User: The target is bacterial arsenate reductase: MQKITIYHNPQCSKSRKTLEILQNKGLDPVIIEYLKTPLNMEQLNALRSHFALEDFVRTNEPIFQELGLSLDNEAQVLQAMLKEPRLMQRPIVTLKDKAIIGRPPENVLALIVE

The starting antibody Fv, numbered sequentially along each chain, is: VH: QVQLVQSGAEVKKPGSSVKVSCKASGGSIRDYNISWVRQAPGQGLEWMGWIIPYYDLTNYAQKFQGRVIITADESSNTAYMELNSLKSEDTAVYYCAKAKPDYDYYYRVSFNGGFDIWGQGTMVTVSS VL: DIVLTQTPLSLPVSLGDQASISCRSSQSVVFSSGNTYLHWYLQKPGQSPKLLIYKVSNRASGVPDRFSGSGSGTDFTLKISRVEAEDLGVYFCSQSGNTGHYTFGAGTKLELK

Backbone model:
């Protein structure tokens, strides 16, 4: 039986609310605090494959601008994200081969309908 | 204290390439924005690009995109700038420079600071 | 790229004069972090440039307090309250933008009358 996984930032209100929704549904999600335990490139590519790059990346982070990153160069963005995980949008919730961004948090309900 | 020491002057023919080295001491180049800036005789300063080895990232000025390659070798603590398809207009002193790191309220490091340490410069002359 | 326009291009002075150099950017250099990455350098003949002022108004290590920087948005100024002989040379403003690209102004030559 596959578990729901949430890529979680406890300092983010939408991430906390998304986790709350999953827990209130009686689910026991695997919680990954990706800011403490950074993802490797294989894990980043797997998550990235579910979304448009513009939805996956937090382009309003000052470090995005300071490094001169552009959505036109995905390889450089992902390379920077290895060292700056705050560049990744959150929360991300996965179940089996599906993923959704919990923004708004209620989007995760689409994963668990089926 | 960080120091940057560059390779010696070079004379090149048009159409060839040059590779200038910039060896750091007193700190690891891994942690820095190492930029290359050139100055043609009697002219101003022109930024060419940078490398930040920590992120494994390079960034190049539009004018030099496709002609310049900036690399770093962390084991020798040396950065390199290679300029291809040389023209007489590329005659200049080439500097490497290190951006000053900046720490904000949350100890976040900024790599876009002013250049607080410069190499001594490398004259590259392109003539037939 | 952001274009920086320095005025004047040549500034003749007597020792002890107050000097003022302007740098105007083609667009705002205040970035999303709130930082303004505008810097000033002095280059003496035969030498590498030397950082004087970073982020508009911060003096680099060892820079005398007769140097001051100010400005906001697109307009920036470097002032020298009392010019000394060691201050002669070419002054450059520079910006490091939110695209990661650096640009320089054309320079202002501070020289004796």
């Amino acid at each position: 039986m596959q578990k729901i996984t949430i890529y979680h930032n406890p300092q983010c209100s939408k991430s906390r609310k998304t986790l709350e929704i999953l827990q209130n549904k009686g689910l026991d999600p695997v919680i990954i605090e990706y800011l403490k335990t950074p993802l490797n490139m294989e894990q980043l590519n797997a998550l990235r494959s579910h979304f448009a790059l513009e939805d996956f990346v937090r382009t309003n982070e000052p470090i995005f601008q300071e490094l001169g990153l552009s959505l036109d160069n995905e390889a450089q963005v992902l390379q920077a994200m290895l060292k700056e995980p705050r560049l990744m949008q959150r929360p991300i919730v996965t179940l089996k081969d599906k993923a959704i961004i919990g923004r708004p948090p209620e989007n995760v309900l689409a994963l668990i309908v089926e | 204290q960080v120091q940057l020491v560059q390779s010696g002057a070079e004379v090149k023919k048009p159409g060839s390439s040059v590779k200038v080295s910039c060896k750091a001491s007193g700190g690891s180049i891994r942690d820095y924005n190492i930029s290359w800036v050139r100055q043609a005789p009697g002219q101003g300063l022109e930024w060419m690009g940078w490398i930040i080895p920590y992120y494994d990232l390079t960034n190049y000025a539009q004018k030099f995109q496709g002609r310049v390659i900036i690399t770093a070798d962390e084991s020798s603590n040396t950065a390199y700038m290679e300029l291809n398809s040389l023209k007489s207009e590329d005659t200049a002193v080439y500097y490497c420079a290190k951006a000053k790191p900046d720490y904000d309220y949350y100890y976040r490091v900024s790599f876009n600071g002013g250049f607080d340490i410069w190499g001594q410069g490398t004259m590259v002359t392109v003539s037939s | 790229d952001i274009v920086l326009t320095q005025t004047p291009l040549s500034l003749p002075v007597s020792l002890g004069d107050q000097a003022s150099i302007s740098c105007r950017s083609s667009q705002s250099v205040v970035f999303s972090s709130g930082n303004t990455y505008l810097h000033w350098y002095l280059q003496k003949p035969g030498q590498s440039p030397k950082l004087l002022i970073y982020k508009v108004s911060n003096r680099a290590s060892g820079v005398p307090d007769r140097f001051s920087g100010s400005g906001s948005g697109t307009d920036f100024t470097l002032k020298i309250s009392r010019v000394e002989a060691e201050d002669l040379g070419v002054y450059f403003c520079s910006q490091s933008g939110n695209t990661g690209h650096y640009t320089f102004g054309a320079g202002t030559k501070l020289e004796l009358k």

Expert: All structures and effects described here come from a prediction model, not from measurement, and may not reflect real binding.

User: Does asparagine in place of VH Tyr55 compromise binding?

Expert: Yes, severely, according to the prediction. This CDR-H2 tyrosine lies against the target's Leu67, Lys83 and Glu84 and hydrogen-bonds to Glu84. With asparagine, the model finds no reliable binding arrangement, probably because the short amide cannot cover the same surface. The starting design remains the current lead.

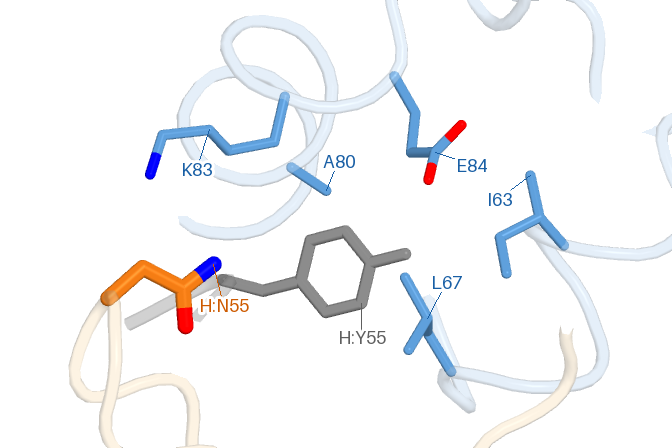
Asparagine (orange) in place of VH Tyr55 (gray), overlaid on the earlier pose near the target's Leu67, Lys83 and Glu84 (blue). Only one of the repeated predictions is pictured each time, with dashes for its possible hydrogen bonds; the text goes by what most predictions agree on, which may be fewer bonds.

User: What is the expected effect of histidine in place of VH Tyr55, with tyrosine in place of VH Asn112?

Expert: They are expected to diminish binding greatly. Besides removing Tyr55, this step replaces a CDR-H3 asparagine that rests on the target's Glu66 and hydrogen-bonds to its backbone. The complex becomes uncertain, and either substitution could be responsible.

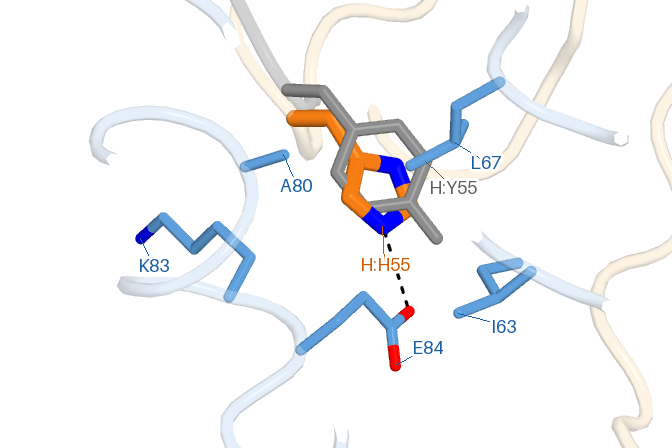
Histidine in place of VH Tyr55, with the target's Leu67, Lys83 and Glu84.

User: Would glutamate in place of VH Arg108 make a stronger or a weaker candidate?

Expert: Much weaker, the model suggests. This CDR-H3 arginine sits against the target's Arg86, so reversing its charge might seem to relieve repulsion, yet no dependable pose emerges. Arginines can stack despite their charge, and the target's nearby Glu66 might repel a glutamate, but both explanations are inferences.

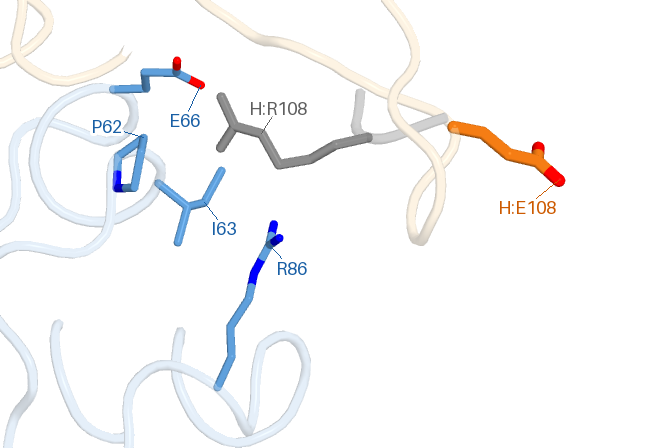
Glutamate in place of VH Arg108, overlaid on the earlier pose near the target's Glu66 and Arg86.

User: Do isoleucine in place of VH Tyr54 and histidine in place of VL Gly100 improve binding?

Expert: No, predicted binding is far worse. Tyr54, in CDR-H2, lies against the target's Lys83 and makes a backbone hydrogen bond to it. Gly100, in CDR-L3, only grazes the target's Gln65, Glu66 and Gly68. The variant cannot be placed confidently, perhaps from losing the ring, crowding the glycine site, or both.

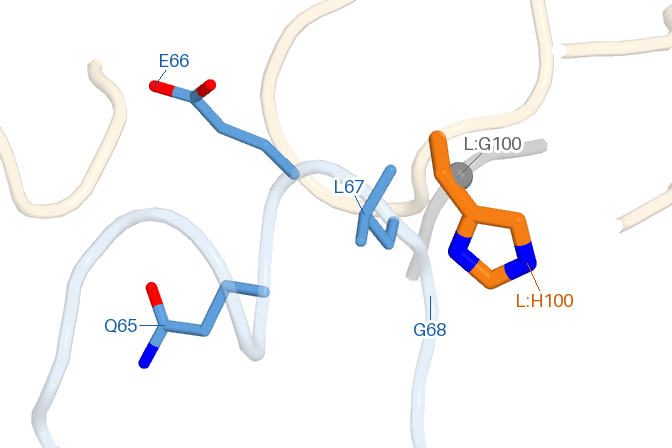
Histidine in place of VL Gly100, with the target's Gln65, Glu66 and Gly68.

User: By your best estimate, do isoleucine in place of VH Tyr55 and glutamate in place of VH Asp56 strengthen, weaken or preserve binding?

Expert: They weaken it, by this estimate. Isoleucine keeps contact with the target's Leu67 and reaches Ala80, but gives up Lys83 and the hydrogen bond to Glu84. Glutamate only brushes the target's Gln79, where aspartate fits closely. New contacts from VH Leu57 and VH Phe111 apparently do not compensate.

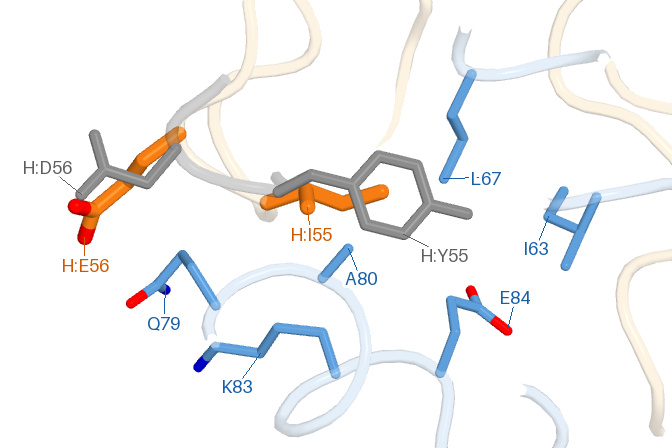
Isoleucine and glutamate in place of VH Tyr55 and Asp56, with the target's Leu67, Gln79, Ala80, Lys83 and Glu84.

User: Does methionine in place of VH Trp50 compromise binding?

Expert: No, it is predicted to roughly match the current lead, and is not kept. Tryptophan touches the target's Leu67, whereas methionine makes no lasting contact. Elsewhere, VH Asn112 trades packing for another hydrogen bond to the target's Glu66. The tryptophan's contact seems dispensable.

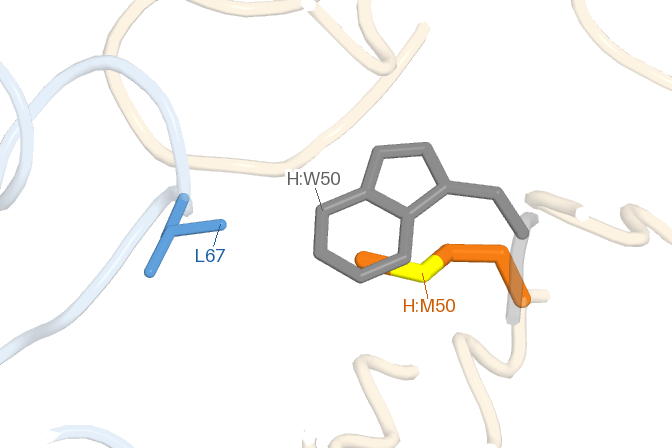
Methionine in place of VH Trp50, with the target's Leu67.

User: What should tyrosine in place of VH Asp104 do?

Expert: It is expected to enhance binding, and this variant becomes the current lead. Neither residue at this CDR-H3 position holds a contact with the target, so the effect is presumably indirect, perhaps through loop shape or the removal of a negative charge. VH Phe111 takes over from VH Trp50 against the target's Leu67, VH Leu57 reaches Gln79, and VH Asn112 gains a hydrogen bond to Glu66.

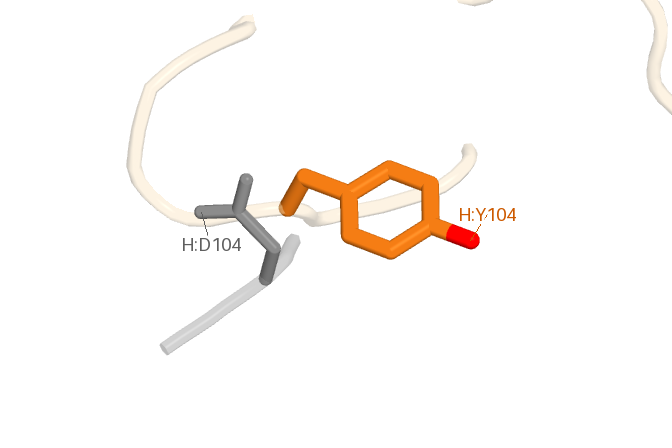
Tyrosine in place of VH Asp104, with no target residue close enough to draw.

User: Is the candidate stronger or weaker with methionine in place of VH Tyr55 and histidine in place of VL Asn35?

Expert: Far weaker in the prediction, with no trustworthy pose. Methionine is hydrophobic but lacks the ring and the hydroxyl suited to the target's Lys83 and Glu84. Asn35 only skims the target's Glu66, making Tyr55 the likelier source of the loss, though this step cannot separate them.

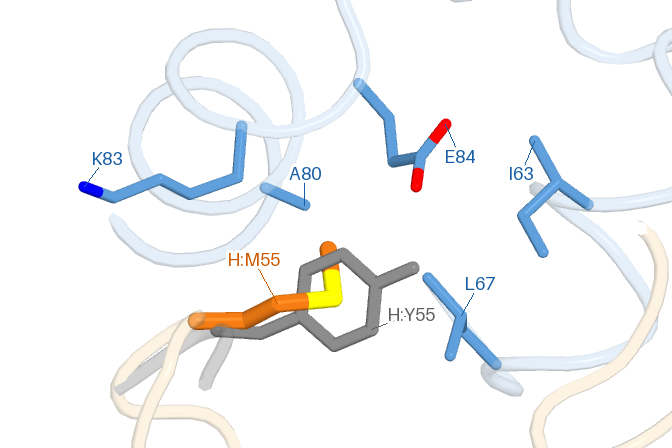
Methionine in place of VH Tyr55, with the target's Leu67, Lys83 and Glu84.

User: Does lysine in place of VL Gly100 help?

Expert: No, modelled binding is worse. Lysine presses against the target's Gly68, which glycine hardly reaches, and VL Thr99 gains a hydrogen bond to that residue's backbone. However, VH Asn112 loses its hydrogen bonds to the target's Glu66, and VH Leu57 leaves Gln79. Added bulk here may shift the antibody away from more useful contacts.

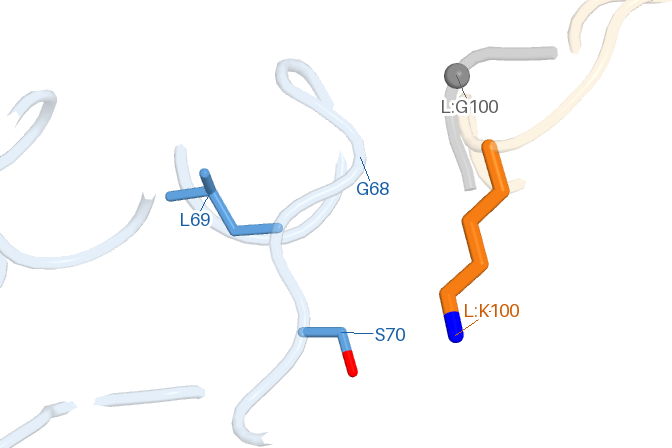
Lysine in place of VL Gly100, with the target's Gly68, Leu69 and Ser70.

User: What is your estimate for glutamine in place of VH Tyr54, with threonine in place of VL Phe31?

Expert: They weaken predicted binding sharply. Tyr54 covers the target's Lys83, while Phe31, in CDR-L1, covers its Gln65 and Glu66. Flat rings suit the hydrocarbon stretches of these long polar side chains. With both rings gone, the model cannot settle on a complex, and their separate shares are unclear.

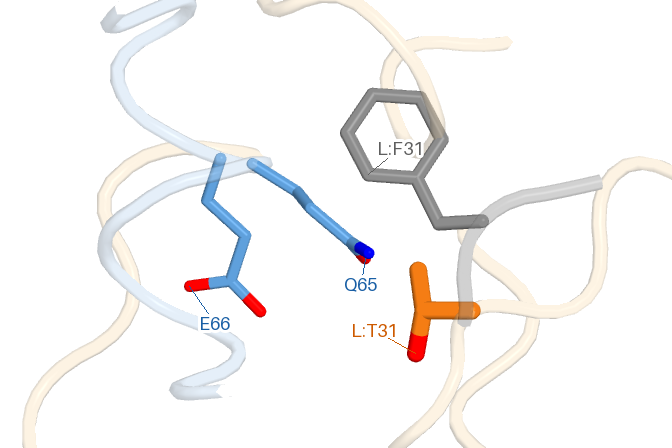
Threonine in place of VL Phe31, with the target's Gln65 and Glu66.

User: Does arginine in place of VH Pro53 compromise binding?

Expert: No, it is computed to be about level with the current lead, which stays. Neither residue engages the target steadily. Other contacts reshuffle: VH Trp50 replaces VH Phe111 against the target's Leu67, and VL Asn98 bonds to Gln65 while some contact with Glu66 is lost.

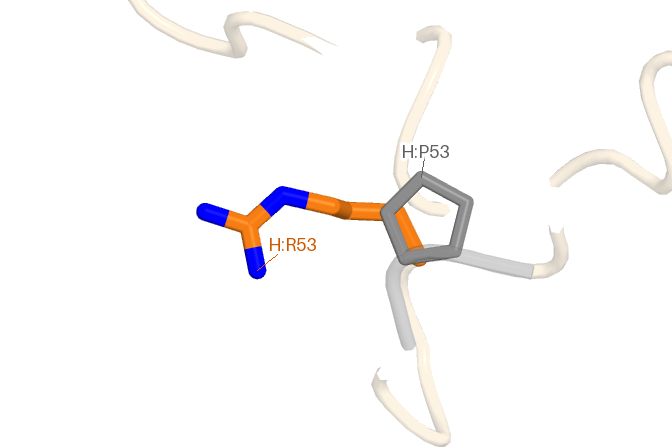
Arginine in place of VH Pro53, with no target residue close enough to draw.

User: What is the expected effect of histidine in place of VL Phe31?

Expert: It is expected to diminish binding. Histidine stays against the target's Gln65 and hydrogen-bonds to its backbone, but no longer covers Glu66. VH Asn112 also loses a hydrogen bond to the target's Glu66, and VL Ser32 one to Gln65. The larger, nonpolar ring seems worth more than the new bond.

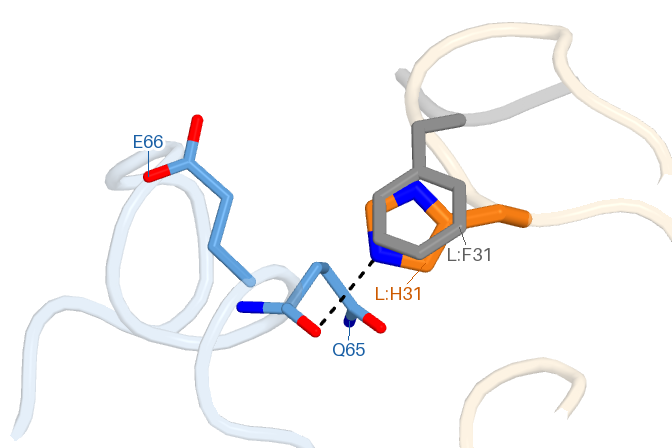
Histidine in place of VL Phe31, with the target's Gln65 and Glu66.

User: Would phenylalanine in place of VH Leu57 and isoleucine in place of VL Thr99 give a stronger or a weaker candidate?

Expert: A much weaker one, the model indicates, with no convincing pose. Leu57 fits among the target's Leu67, Gln76 and Gln79, while Thr99 has only marginal contact with Gly68. A rigid ring may be too bulky for the leucine's site, but the isoleucine could also contribute.

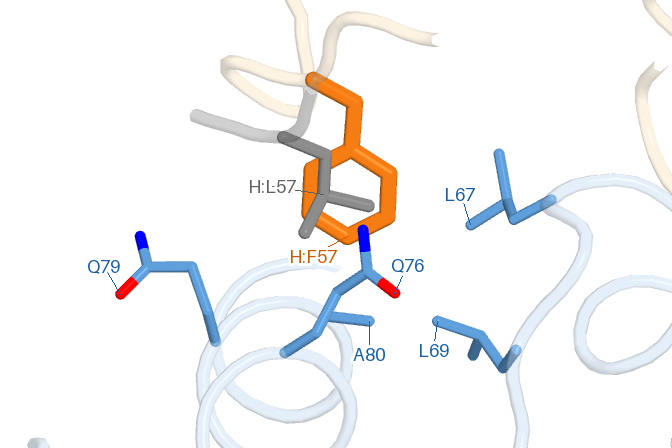
Phenylalanine in place of VH Leu57, with the target's Leu67, Gln76 and Gln79.

User: Do asparagine in place of VH Tyr106 and glycine in place of VL Phe31 improve binding?

Expert: No, it is predicted to be worse. Asparagine drops the tyrosine's faint contact with the target's Arg86. Glycine scarcely reaches the target's Gln65 and leaves Glu66 uncovered, although VL Ser32 and VL Asn98 gain contacts with Gln65. This fits a preference for phenylalanine at VL 31, without isolating it.

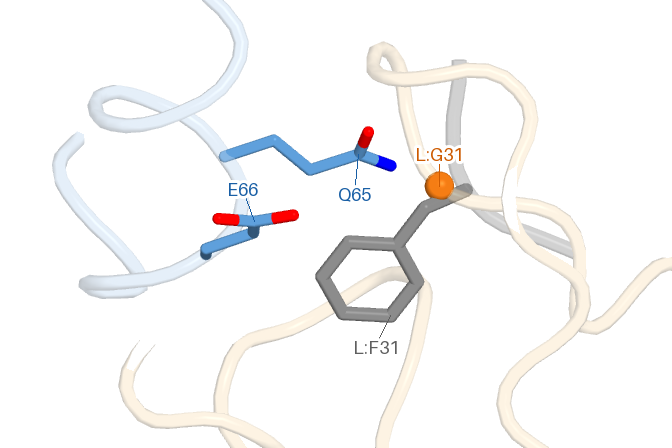
Glycine in place of VL Phe31, with the target's Gln65 and Glu66.

User: Do phenylalanine in place of VH Tyr54 and valine in place of VL Ser96 strengthen, weaken or preserve binding?

Expert: They strengthen it greatly, by this estimate, and both join Tyr104 in the current lead. Phenylalanine keeps a ring against the target's Lys83 and restores the starting design's backbone hydrogen bond, so the hydroxyl seems unnecessary. Like serine, valine has no stable target contact, but it might support CDR-L3. VH Ser110 now hydrogen-bonds to the target's Glu66 and VL Asn98 to Gln65, while VH Leu57 and VH Phe111 leave Leu67. Neither substitution can be credited alone.

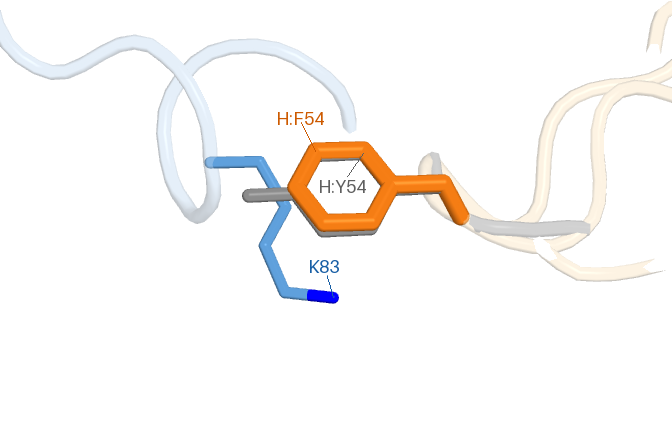
Phenylalanine in place of VH Tyr54, with the target's Lys83.

User: Does leucine in place of VH Lys100 compromise binding?

Expert: No, the prediction is about the same, so the current lead stands. Neither side chain at this CDR-H3 position keeps hold of the target. VH Phe111 returns to the target's Leu67, with no evident benefit.

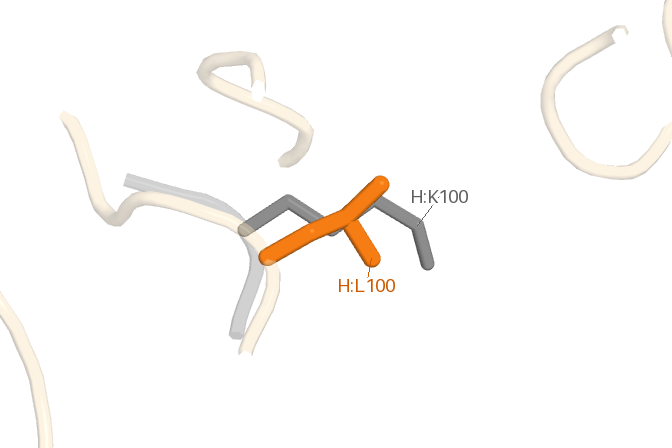
Leucine in place of VH Lys100, with no target residue close enough to draw.

User: What about glutamine in place of VH Asn33, with aspartate in place of VH Pro101?

Expert: They are expected to have essentially no effect and are not carried forward. These CDR-H1 and CDR-H3 positions make no persistent target contact before or after, which probably explains the tolerance.

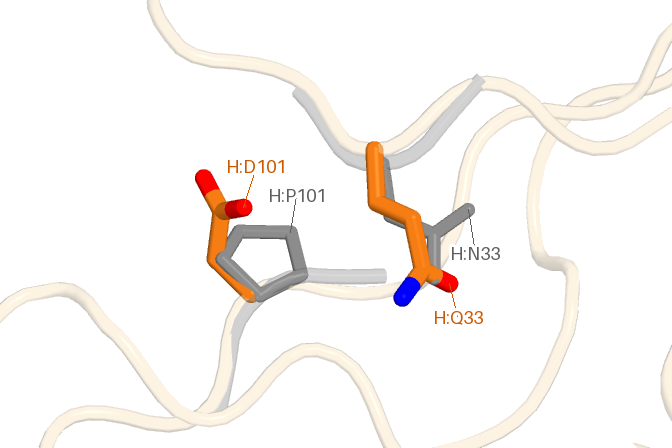
Glutamine and aspartate in place of VH Asn33 and Pro101, with no target residue close enough to draw.

User: Which design is best overall, and what does this target want from a binder?

Expert: The best has phenylalanine in place of VH Tyr54, tyrosine in place of VH Asp104 and valine in place of VL Ser96. Its interface is confidently modelled, and its predicted binding is far better than at the start: VH: QVQLVQSGAEVKKPGSSVKVSCKASGGSIRDYNISWVRQAPGQGLEWMGWIIPFYDLTNYAQKFQGRVIITADESSNTAYMELNSLKSEDTAVYYCAKAKPDYYYYYRVSFNGGFDIWGQGTMVTVSS VL: DIVLTQTPLSLPVSLGDQASISCRSSQSVVFSSGNTYLHWYLQKPGQSPKLLIYKVSNRASGVPDRFSGSGSGTDFTLKISRVEAEDLGVYFCSQVGNTGHYTFGAGTKLELK

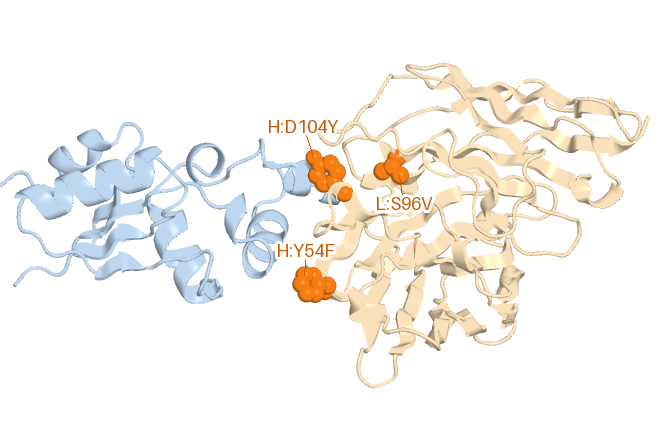
The final complex, with the target pale blue, the binder pale orange and the substituted side chains as orange spheres.

The predictions favor aromatic rings against the target's helical side chains. Tyrosine suits VH 55, where it spans the target's Leu67, Lys83 and Glu84 and supplies a hydrogen bond. Phenylalanine suits VH 54, against Lys83, and VL 31, across Gln65 and Glu66. Beside the target's Gln76 and Gln79, the favored design retains VH Asp56, Leu57 and Thr58.

Polar groups complete the interface: VH Ser110, VH Asn112, VL Ser33 and VL Tyr37 hydrogen-bond to the target's Glu66, and VL Ser32 and VL Asn98 to its Gln65. Positions without direct contact can matter too, as VH Tyr104 suggests.

The predictions argue against giving up those rings, enlarging VL Gly100, or turning VH Arg108 into glutamate merely because it lies near a positive charge on the target.